# Nanobody against an anti-sigma factor antagonist: the helix-and-loop site

A leucine stands at the middle of this site, exposed between a lysine and an aspartate, and two loops of the starting binder each rested an isoleucine on it. Around it lie threonine, asparagine, glycine and several charged residues, so greasy and polar patches sit side by side.

The target is an anti-sigma factor antagonist from a Phycisphaerae bacterium, and the binder is a nanobody. Every structure and every effect on binding given here is presumably a reasonable guess by a structure prediction model; nothing was measured.

Target sequence: MTKMLQVDEVGGVIEVGFLEKNILDESNIQQVGEELNAAVEGKPTPQLILDFGNVEHLSSAALGILITMNNRVKDVGGKMCLANIRPQIFEIFKITKLDRIFTVHETAKAAREDLN

Starting binder sequence: QVQLQESGGGLVQPGGSLRLSCAASGSTSGIIIMGWYRQAPGKQRELVAAIISRGFTIYADSVKGRFTISRDNAKNTVYLQMNSLKPEDTAVYYCTADLIGSPYLYWGQGTQVTVSS

In silico complex, binder last:
Amino acid sequence: MTKMLQVDEVGGVIEVGFLEKNILDESNIQQVGEELNAAVEGKPTPQLILDFGNVEHLSSAALGILITMNNRVKDVGGKMCLANIRPQIFEIFKITKLDRIFTVHETAKAAREDLN
Amino acid sequence: QVQLQESGGGLVQPGGSLRLSCAASGSTSGIIIMGWYRQAPGKQRELVAAIISRGFTIYADSVKGRFTISRDNAKNTVYLQMNSLKPEDTAVYYCTADLIGSPYLYWGQGTQVTVSS
């Protein structure tokens, strides 16, 4: 079974990387959602960074997974940051105004500093 | 502060239709996302549909082609038209709103949808 996410926890912060550039295509979304849910399972107030450095494409279904995870994390008092979003993909966030809902940083380092 | 008032739930036979409504009141100018989640007994809440600024819509695979989300911006109201209902659509349906700069999710009280013979 192909692992979709690289998940590391360092200093109480969960960093998530995407293992393939097209991983946020519609065909992978159910497994991506399941792996994201597993990464935060059992954490009372998850502190989460999603690192988009490898992501070249973002489907509308992927936006739904991101919205769902953001809502889940907010609901328990955690925080989710997005990092390293390529300019073309970030235009989707600006057009939809999701850049005003999600916390977005240029780098994972900046996201980690915001969480601390 | 935003309050969400849901309506339109009920009991319906398989193959039937329902239309859910959710009216937002209060400080609504910052709402970016309105949507519907559902929770069946013993399951986690799942996103059903969302409508984002500029009319962008998102649907769960299980409801695509059967459910339609829409928004009346003048009334700050979102609708979920649910057609071809199946027993597996049985759940409590919750309206939600995401606002600019808010650390909180806003949830309605939920409305029961039951699809049964």
């Amino acid at each position: 079974m192909t692992k979709m996410l690289q998940v590391d926890e360092v200093g109480g912060v969960i960093e998530v990387g995407f293992l393939e550039k097209n991983i946020l295509d519609e065909s992978n979304i159910q497994q991506v959602g399941e792996e994201l849910n597993a990464a935060v399972e059992g954490k009372p107030t998850p502190q989460l960074i999603l690192d988009f450095g490898n992501v070249e494409h973002l489907s509308s279904a992927a936006l739904g997974i991101l919205i769902t995870m953001n809502n889940r994390v907010k609901d328990v008092g955690g925080k989710m940051c997005l990092a390293n979003i390529r300019p073309q993909i970030f235009e989707i966030f600006k057009i939809t105004k999701l850049d005003r809902i999600f916390t977005v940083h240029e780098t994972a380092k900046a996201a980690r500093e915001d969480l601390n | 502060q935003v309050q969400l008032q849901e309506s339109g739930g009920g009991l319906v036979q398989p193959g039937g239709s329902l239309r859910l409504s959710c009216a937002a009141s209060g400080s609504t100018s910052g709402i970016i996302i309105m949507g519907w989640y559902r929770q069946a007994p013993g399951k986690q809440r799942e996103l059903v549909a969302a409508i984002i600024s500029r009319g962008f819509t998102i649907y769960a695979d299980s409801v695509k082609g059967r459910f339609t989300i829409s928004r009346d911006n003048a009334k700050n109201t979102v609708y979920l038209q649910m057609n071809s209902l199946k027993p597996e659509d049985t759940a409590v349906y919750y309206c939600t709103a995401d606002l600019i700069g808010s650390p909180y999710l806003y949830w309605g009280q939920g409305t029961q949808v039951t699809v049964s013979s």

Residues are numbered sequentially along each chain, not by an antibody scheme. The central leucine is the target's L98. In the starting design, I33 (CDR1) and I52 (CDR2) packed against it, F56 and I58 (CDR2) covered the target's L63, and CDR3 reached R100, I101 and N71.

## CDR2 over T96, CDR3 beside N71

The first step paired two substitutions, S53T in CDR2 and P103I in CDR3. The binder's S53 hydrogen-bonded to the backbone of the target's T96 and packed on T96 and K97, while P103 made only slight contact with K74. The pair was expected to be a weaker binder, so the starting design was kept. Neither new side chain was placed with confidence, and the effect cannot be assigned to one of them.

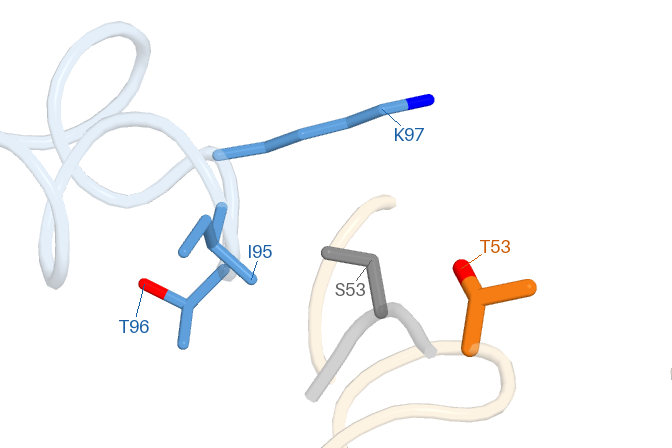
S53T, with the old side chain in gray, the new one in orange and the target's I95, T96 and K97 in blue; the variant is laid onto the earlier design's pose. Throughout, dashed lines are the polar contacts of just the one model drawn; the description keeps to bonds found in a majority of the models.

The next step was I52T, also in CDR2. I52 packed on the target's T96 and L98. The substitution was predicted to diminish binding and was not carried forward. The model gave no trustworthy placement for T52, but a smaller, more polar side chain probably covers L98 less well.

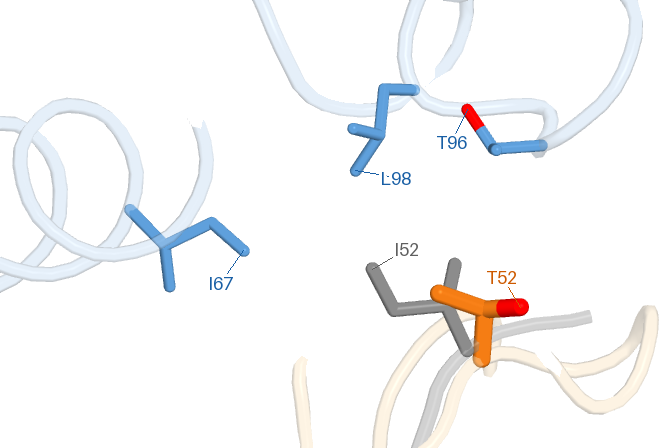
I52T, laid onto the earlier design's pose, with the target's I67, T96 and L98.

L105, near the end of CDR3, packed on the target's N71. The step L105N put an amide there. It was predicted to destabilize the complex, and the best design so far stayed in place. With the new contacts unresolved, the loss of a greasy side chain is only a possible reason.

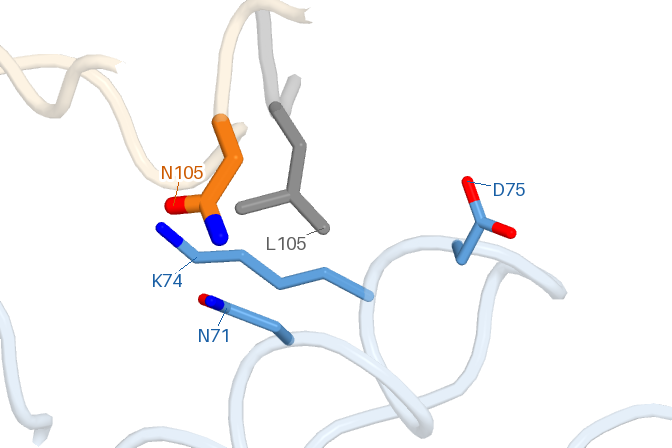
L105N, laid onto the earlier design's pose, with the target's N71, K74 and D75.

L105V kept the same position greasy but made it smaller. This substitution, too, was expected to reduce affinity, and L105 was retained. No reliable pose emerged, so the contacts offer no explanation.

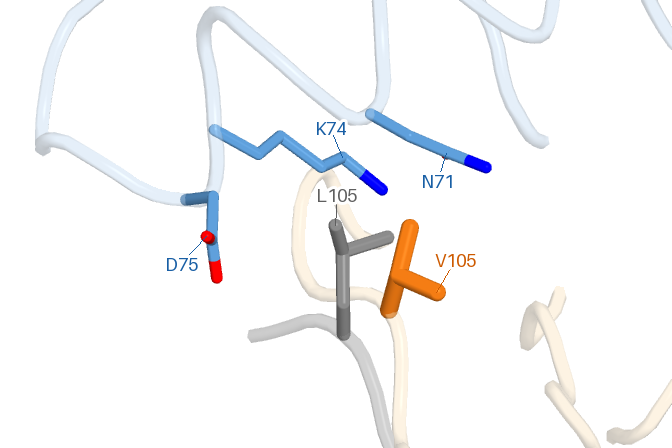
L105V, laid onto the earlier design's pose, with the target's N71, K74 and D75.

## CDR2 along T96 and L63, and the tip of CDR3

S53Y replaced the small serine, with its hydrogen bond to the backbone of T96, by a large aromatic residue. Predicted binding was essentially unchanged, and S53 stayed. Y53 still packed on the target's T96 and K97 but lacked the hydrogen bond, while the binder's I52 gained contact with I67. The added packing may have made up for the lost bond.

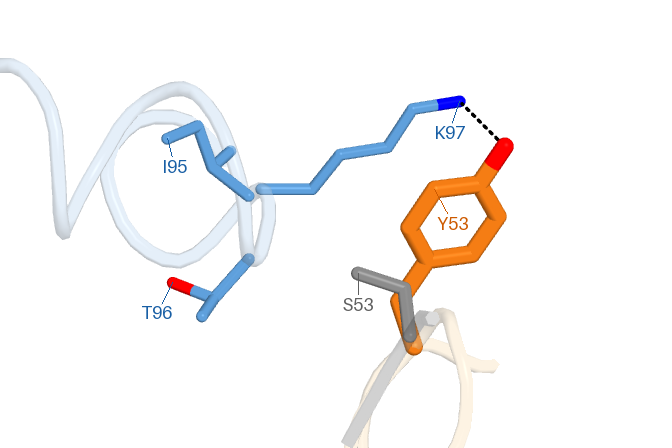
S53Y, with the target's I95, T96 and K97.

F56Q came next. F56 packed on the target's L63 and T96 from CDR2. With glutamine there, the design was expected to be a weaker binder, and it was set aside. Q56 had no dependable placement; a polar amide is probably a poor partner for L63.

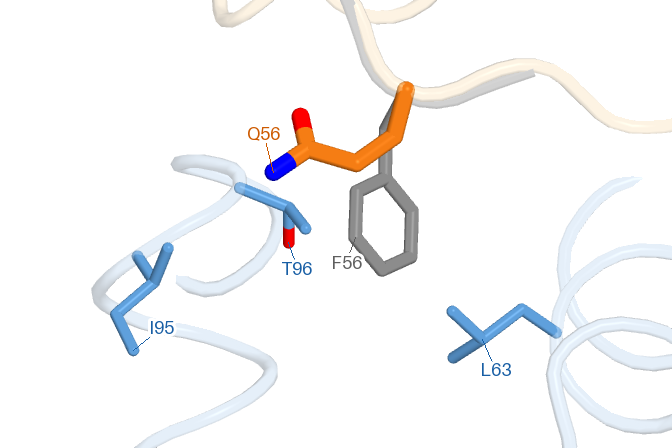
F56Q, laid onto the earlier design's pose, with the target's L63, I95 and T96.

P103Q tested the CDR3 proline by itself, where it lightly touched K74. The model expected no real change in affinity, and P103 was kept. Q103 held no lasting contact with the target, which fits a position contributing little.

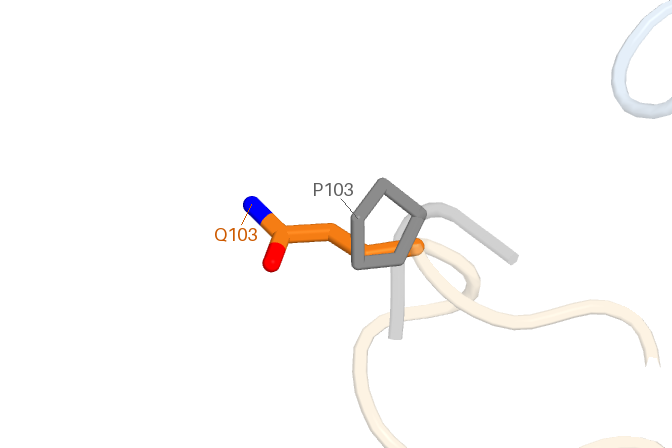
P103Q, where no target residue is close enough to be drawn.

## CDR3 at R100 and I101

Two neighboring CDR3 substitutions were made together, I100E and G101N. I100 packed on the target's R100, and G101 only grazed it. The pair was predicted to boost binding and became the best design so far. E100 kept the packing and added a salt bridge with R100, and N101 formed a backbone-to-backbone hydrogen bond with the same residue. Elsewhere, S53 lost its hydrogen bond to T96 and F56 its packing on L63. Opposite charges meeting at R100 probably helped, though the two substitutions were not separated.

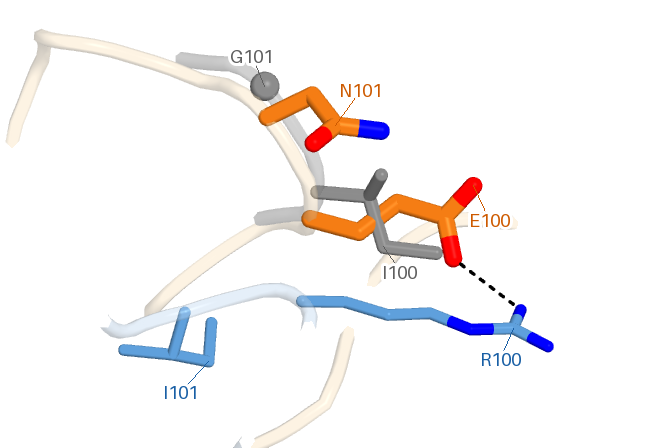
I100E and G101N, with the target's R100 and I101.

D98I followed, built on that design. D98, also in CDR3, formed a salt bridge with the target's K74 and packed on I101. The substitution was predicted to destabilize the complex severely, so D98 remained. I98 had no confident position, but isoleucine cannot replace the aspartate's negative charge near K74, a likely part of the loss.

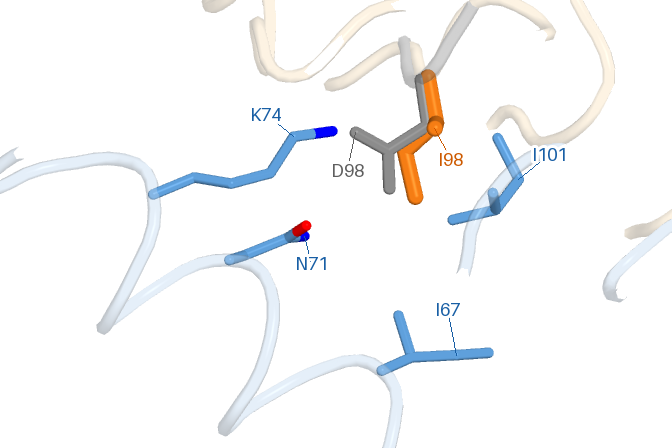
D98I, laid onto the earlier design's pose, with the target's I67, N71, K74 and I101.

## CDR1 on L98, CDR2 beside K97

I33V, in CDR1, was combined with R54Y, in CDR2. I33 packed on the target's I67, L98 and I101, and R54 lightly touched I95. Together they were expected to reduce affinity, and the best design so far did not change. V33 kept only faint contact with L98 and I101, Y54 brushed I95 and K97, and F56 packed on L63 again. The shorter valine may fill the greasy patch less well, but the pair does not prove it.

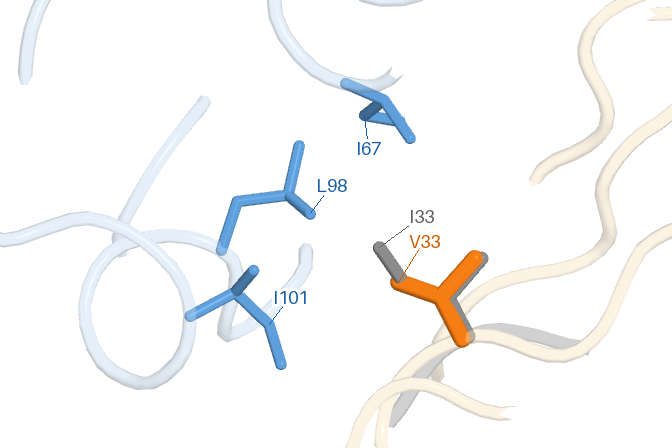
I33V, with the target's I67, L98 and I101.

R54E then changed position 54 alone, turning a positive side chain negative. It was predicted to leave binding about where it was, and R54 was kept. E54 formed a salt bridge with the target's K97 in place of the slight touch on I95. The cost of drawing both charges out of water may have offset the gain.

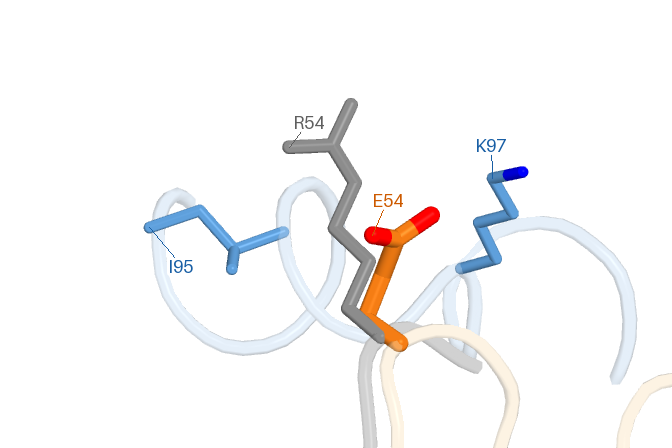
R54E, with the target's I95 and K97.

## CDR3 beside N71 and K74

L105V was tried again, now in the design carrying E100 and N101. L105 still packed on the target's N71. This time the substitution was predicted to boost binding strongly, and it became the best design so far. V105 packed on both N71 and K74. That extra contact may contribute, but why the same substitution did poorly in the starting design is not explained by the contacts; the altered CDR3 around it is one possibility.

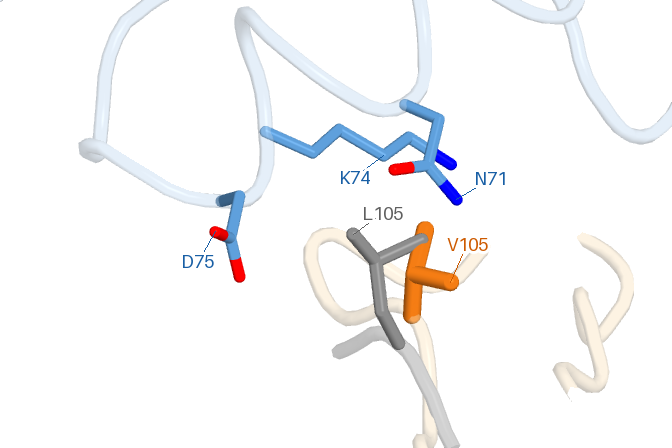
L105V, with the target's N71, K74 and D75.

V105E placed a negative charge at this spot. The result was expected to be a much weaker binder, and V105 was retained. E105 still packed on the target's N71 but lost its packing on K74 and lay close to D75, while D98 gained a hydrogen bond to N71. Repulsion between E105 and the like-charged D75 is a plausible cause.

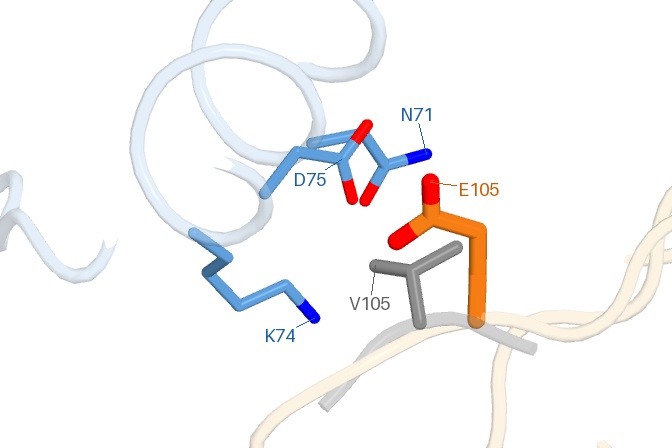
V105E, with the target's N71, K74 and D75.

## CDR2 across L63, T96 and L98

F56V swapped an aromatic side chain for a smaller aliphatic one. F56 now packed on the target's S60, L63 and T96. Predicted affinity held steady, and F56 stayed. V56 only skimmed T96, so the contacts do not show what made up for the lost packing.

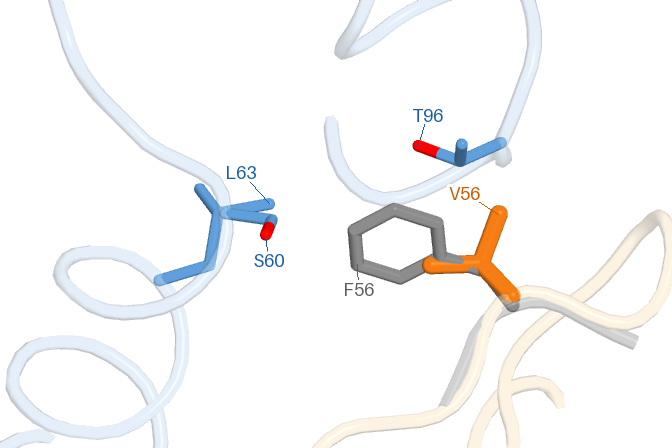
F56V, with the target's S60, L63 and T96.

R54M and I58N were tried together in CDR2. R54 lightly touched I95, and I58 packed on the target's L63 and G64. The pair was predicted to diminish binding, and the best design so far was left as it was. M54 still only brushed I95. N58 hydrogen-bonded to S60, to both its side chain and its backbone, and the framework residue Y37 gained packing on N71. Giving up greasy contact with L63 may have cost more than the new hydrogen bonds returned, although the substitutions were not tested apart.

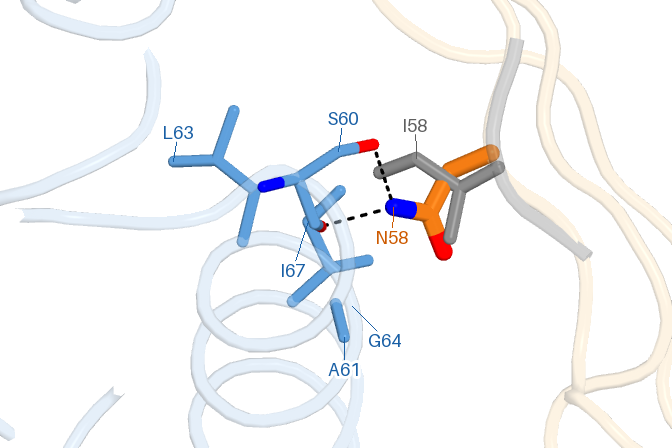
I58N, with the target's S60, A61, L63, G64 and I67.

I52Y put a bulky aromatic residue where I52 packed on the target's T96 and L98. It was expected to be a far weaker binder and was dropped. The whole pose shifted: Y52 hydrogen-bonded to the backbone of L24 and packed on D25 and E26. Tyrosine was probably too large for the original spot.

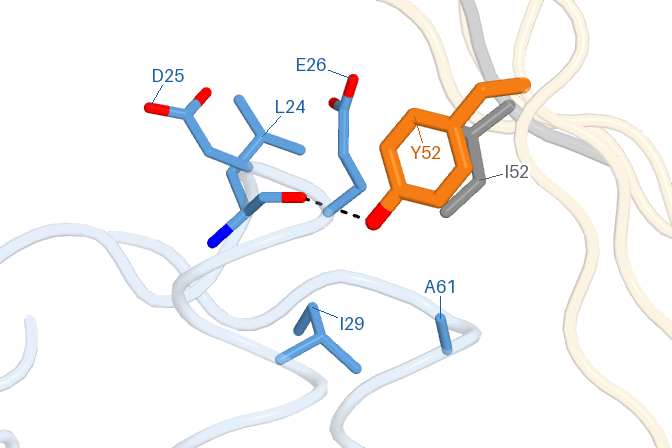
I52Y, with the old binder laid onto the new pose and the target's L24, D25, E26, I29 and A61.

I52T returned, together with N101G in CDR3. I52 had its usual contacts with T96 and L98, and N101 its backbone-to-backbone hydrogen bond with R100. The combination was predicted to destabilize the complex greatly, and neither substitution was kept. T52 hydrogen-bonded to the backbone of T96 and packed on that residue but no longer on L98; G101 merely touched R100. S53 lost K97, and I58 lost L63 and G64. Reduced greasy cover is a likely factor, with the shares of the two substitutions unresolved.

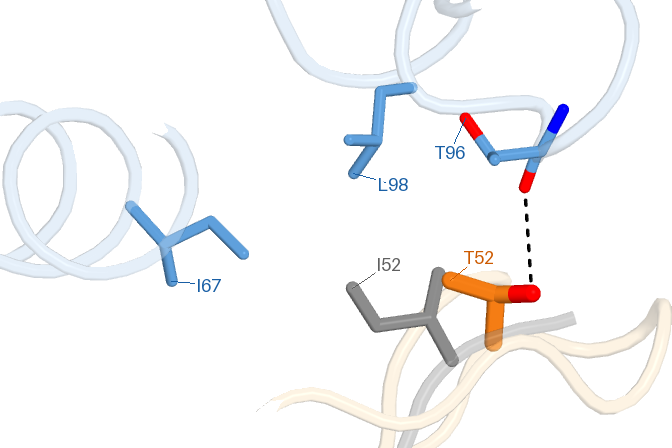
I52T, with the target's I67, T96 and L98.

## CDR3 between I67, N71 and I101

D98L replaced the CDR3 aspartate, which by now made only light contact with the target's I67, N71 and I101. It was expected to reduce affinity sharply, so D98 stayed. L98 of the binder could not be placed confidently. Greasy neighbors did not make leucine welcome, which suggests that the aspartate's charge or polarity matters here.

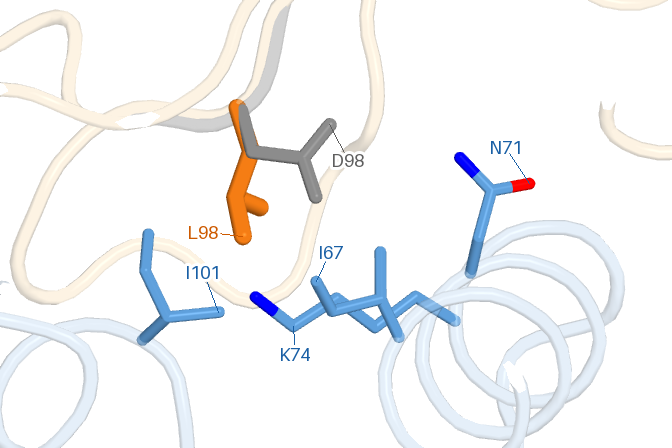
D98L, laid onto the earlier design's pose, with the target's I67, N71, K74 and I101.

The best design overall carried I100E, G101N and L105V, and was predicted to bind much more strongly than the starting design.

Final binder sequence: QVQLQESGGGLVQPGGSLRLSCAASGSTSGIIIMGWYRQAPGKQRELVAAIISRGFTIYADSVKGRFTISRDNAKNTVYLQMNSLKPEDTAVYYCTADLENSPYVYWGQGTQVTVSS

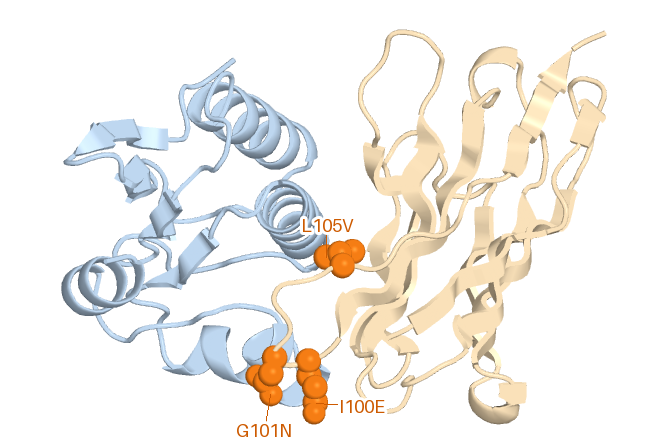
The whole final complex, with the target in pale blue, the binder in pale orange and the side chains that differ from the start as orange spheres.

## What this target wants from a binder

The predictions favor a greasy core. Position 52 wants a mid-sized aliphatic side chain over T96 and L98: threonine did worse alone, and tyrosine moved the pose. Isoleucines at 33 and 58 look worth keeping, though their replacements were tested only in pairs. Position 56 accepted phenylalanine or valine, but not glutamine, against L63 and T96.

In CDR3, the predictions favor glutamate at 100 facing R100, with asparagine at 101 as its tested partner. Aspartate at 98 is best left alone, since both isoleucine and leucine were predicted to be very harmful. Valine suits position 105 once E100 and N101 are present, but not in the starting design; a negative charge there, near D75, is best avoided.

Positions 53, 54 and 103 appear more forgiving, as single substitutions there changed little. A new salt bridge or hydrogen bond is therefore no guarantee of a gain: its value seems to depend on where it forms and what greasy contact it replaces.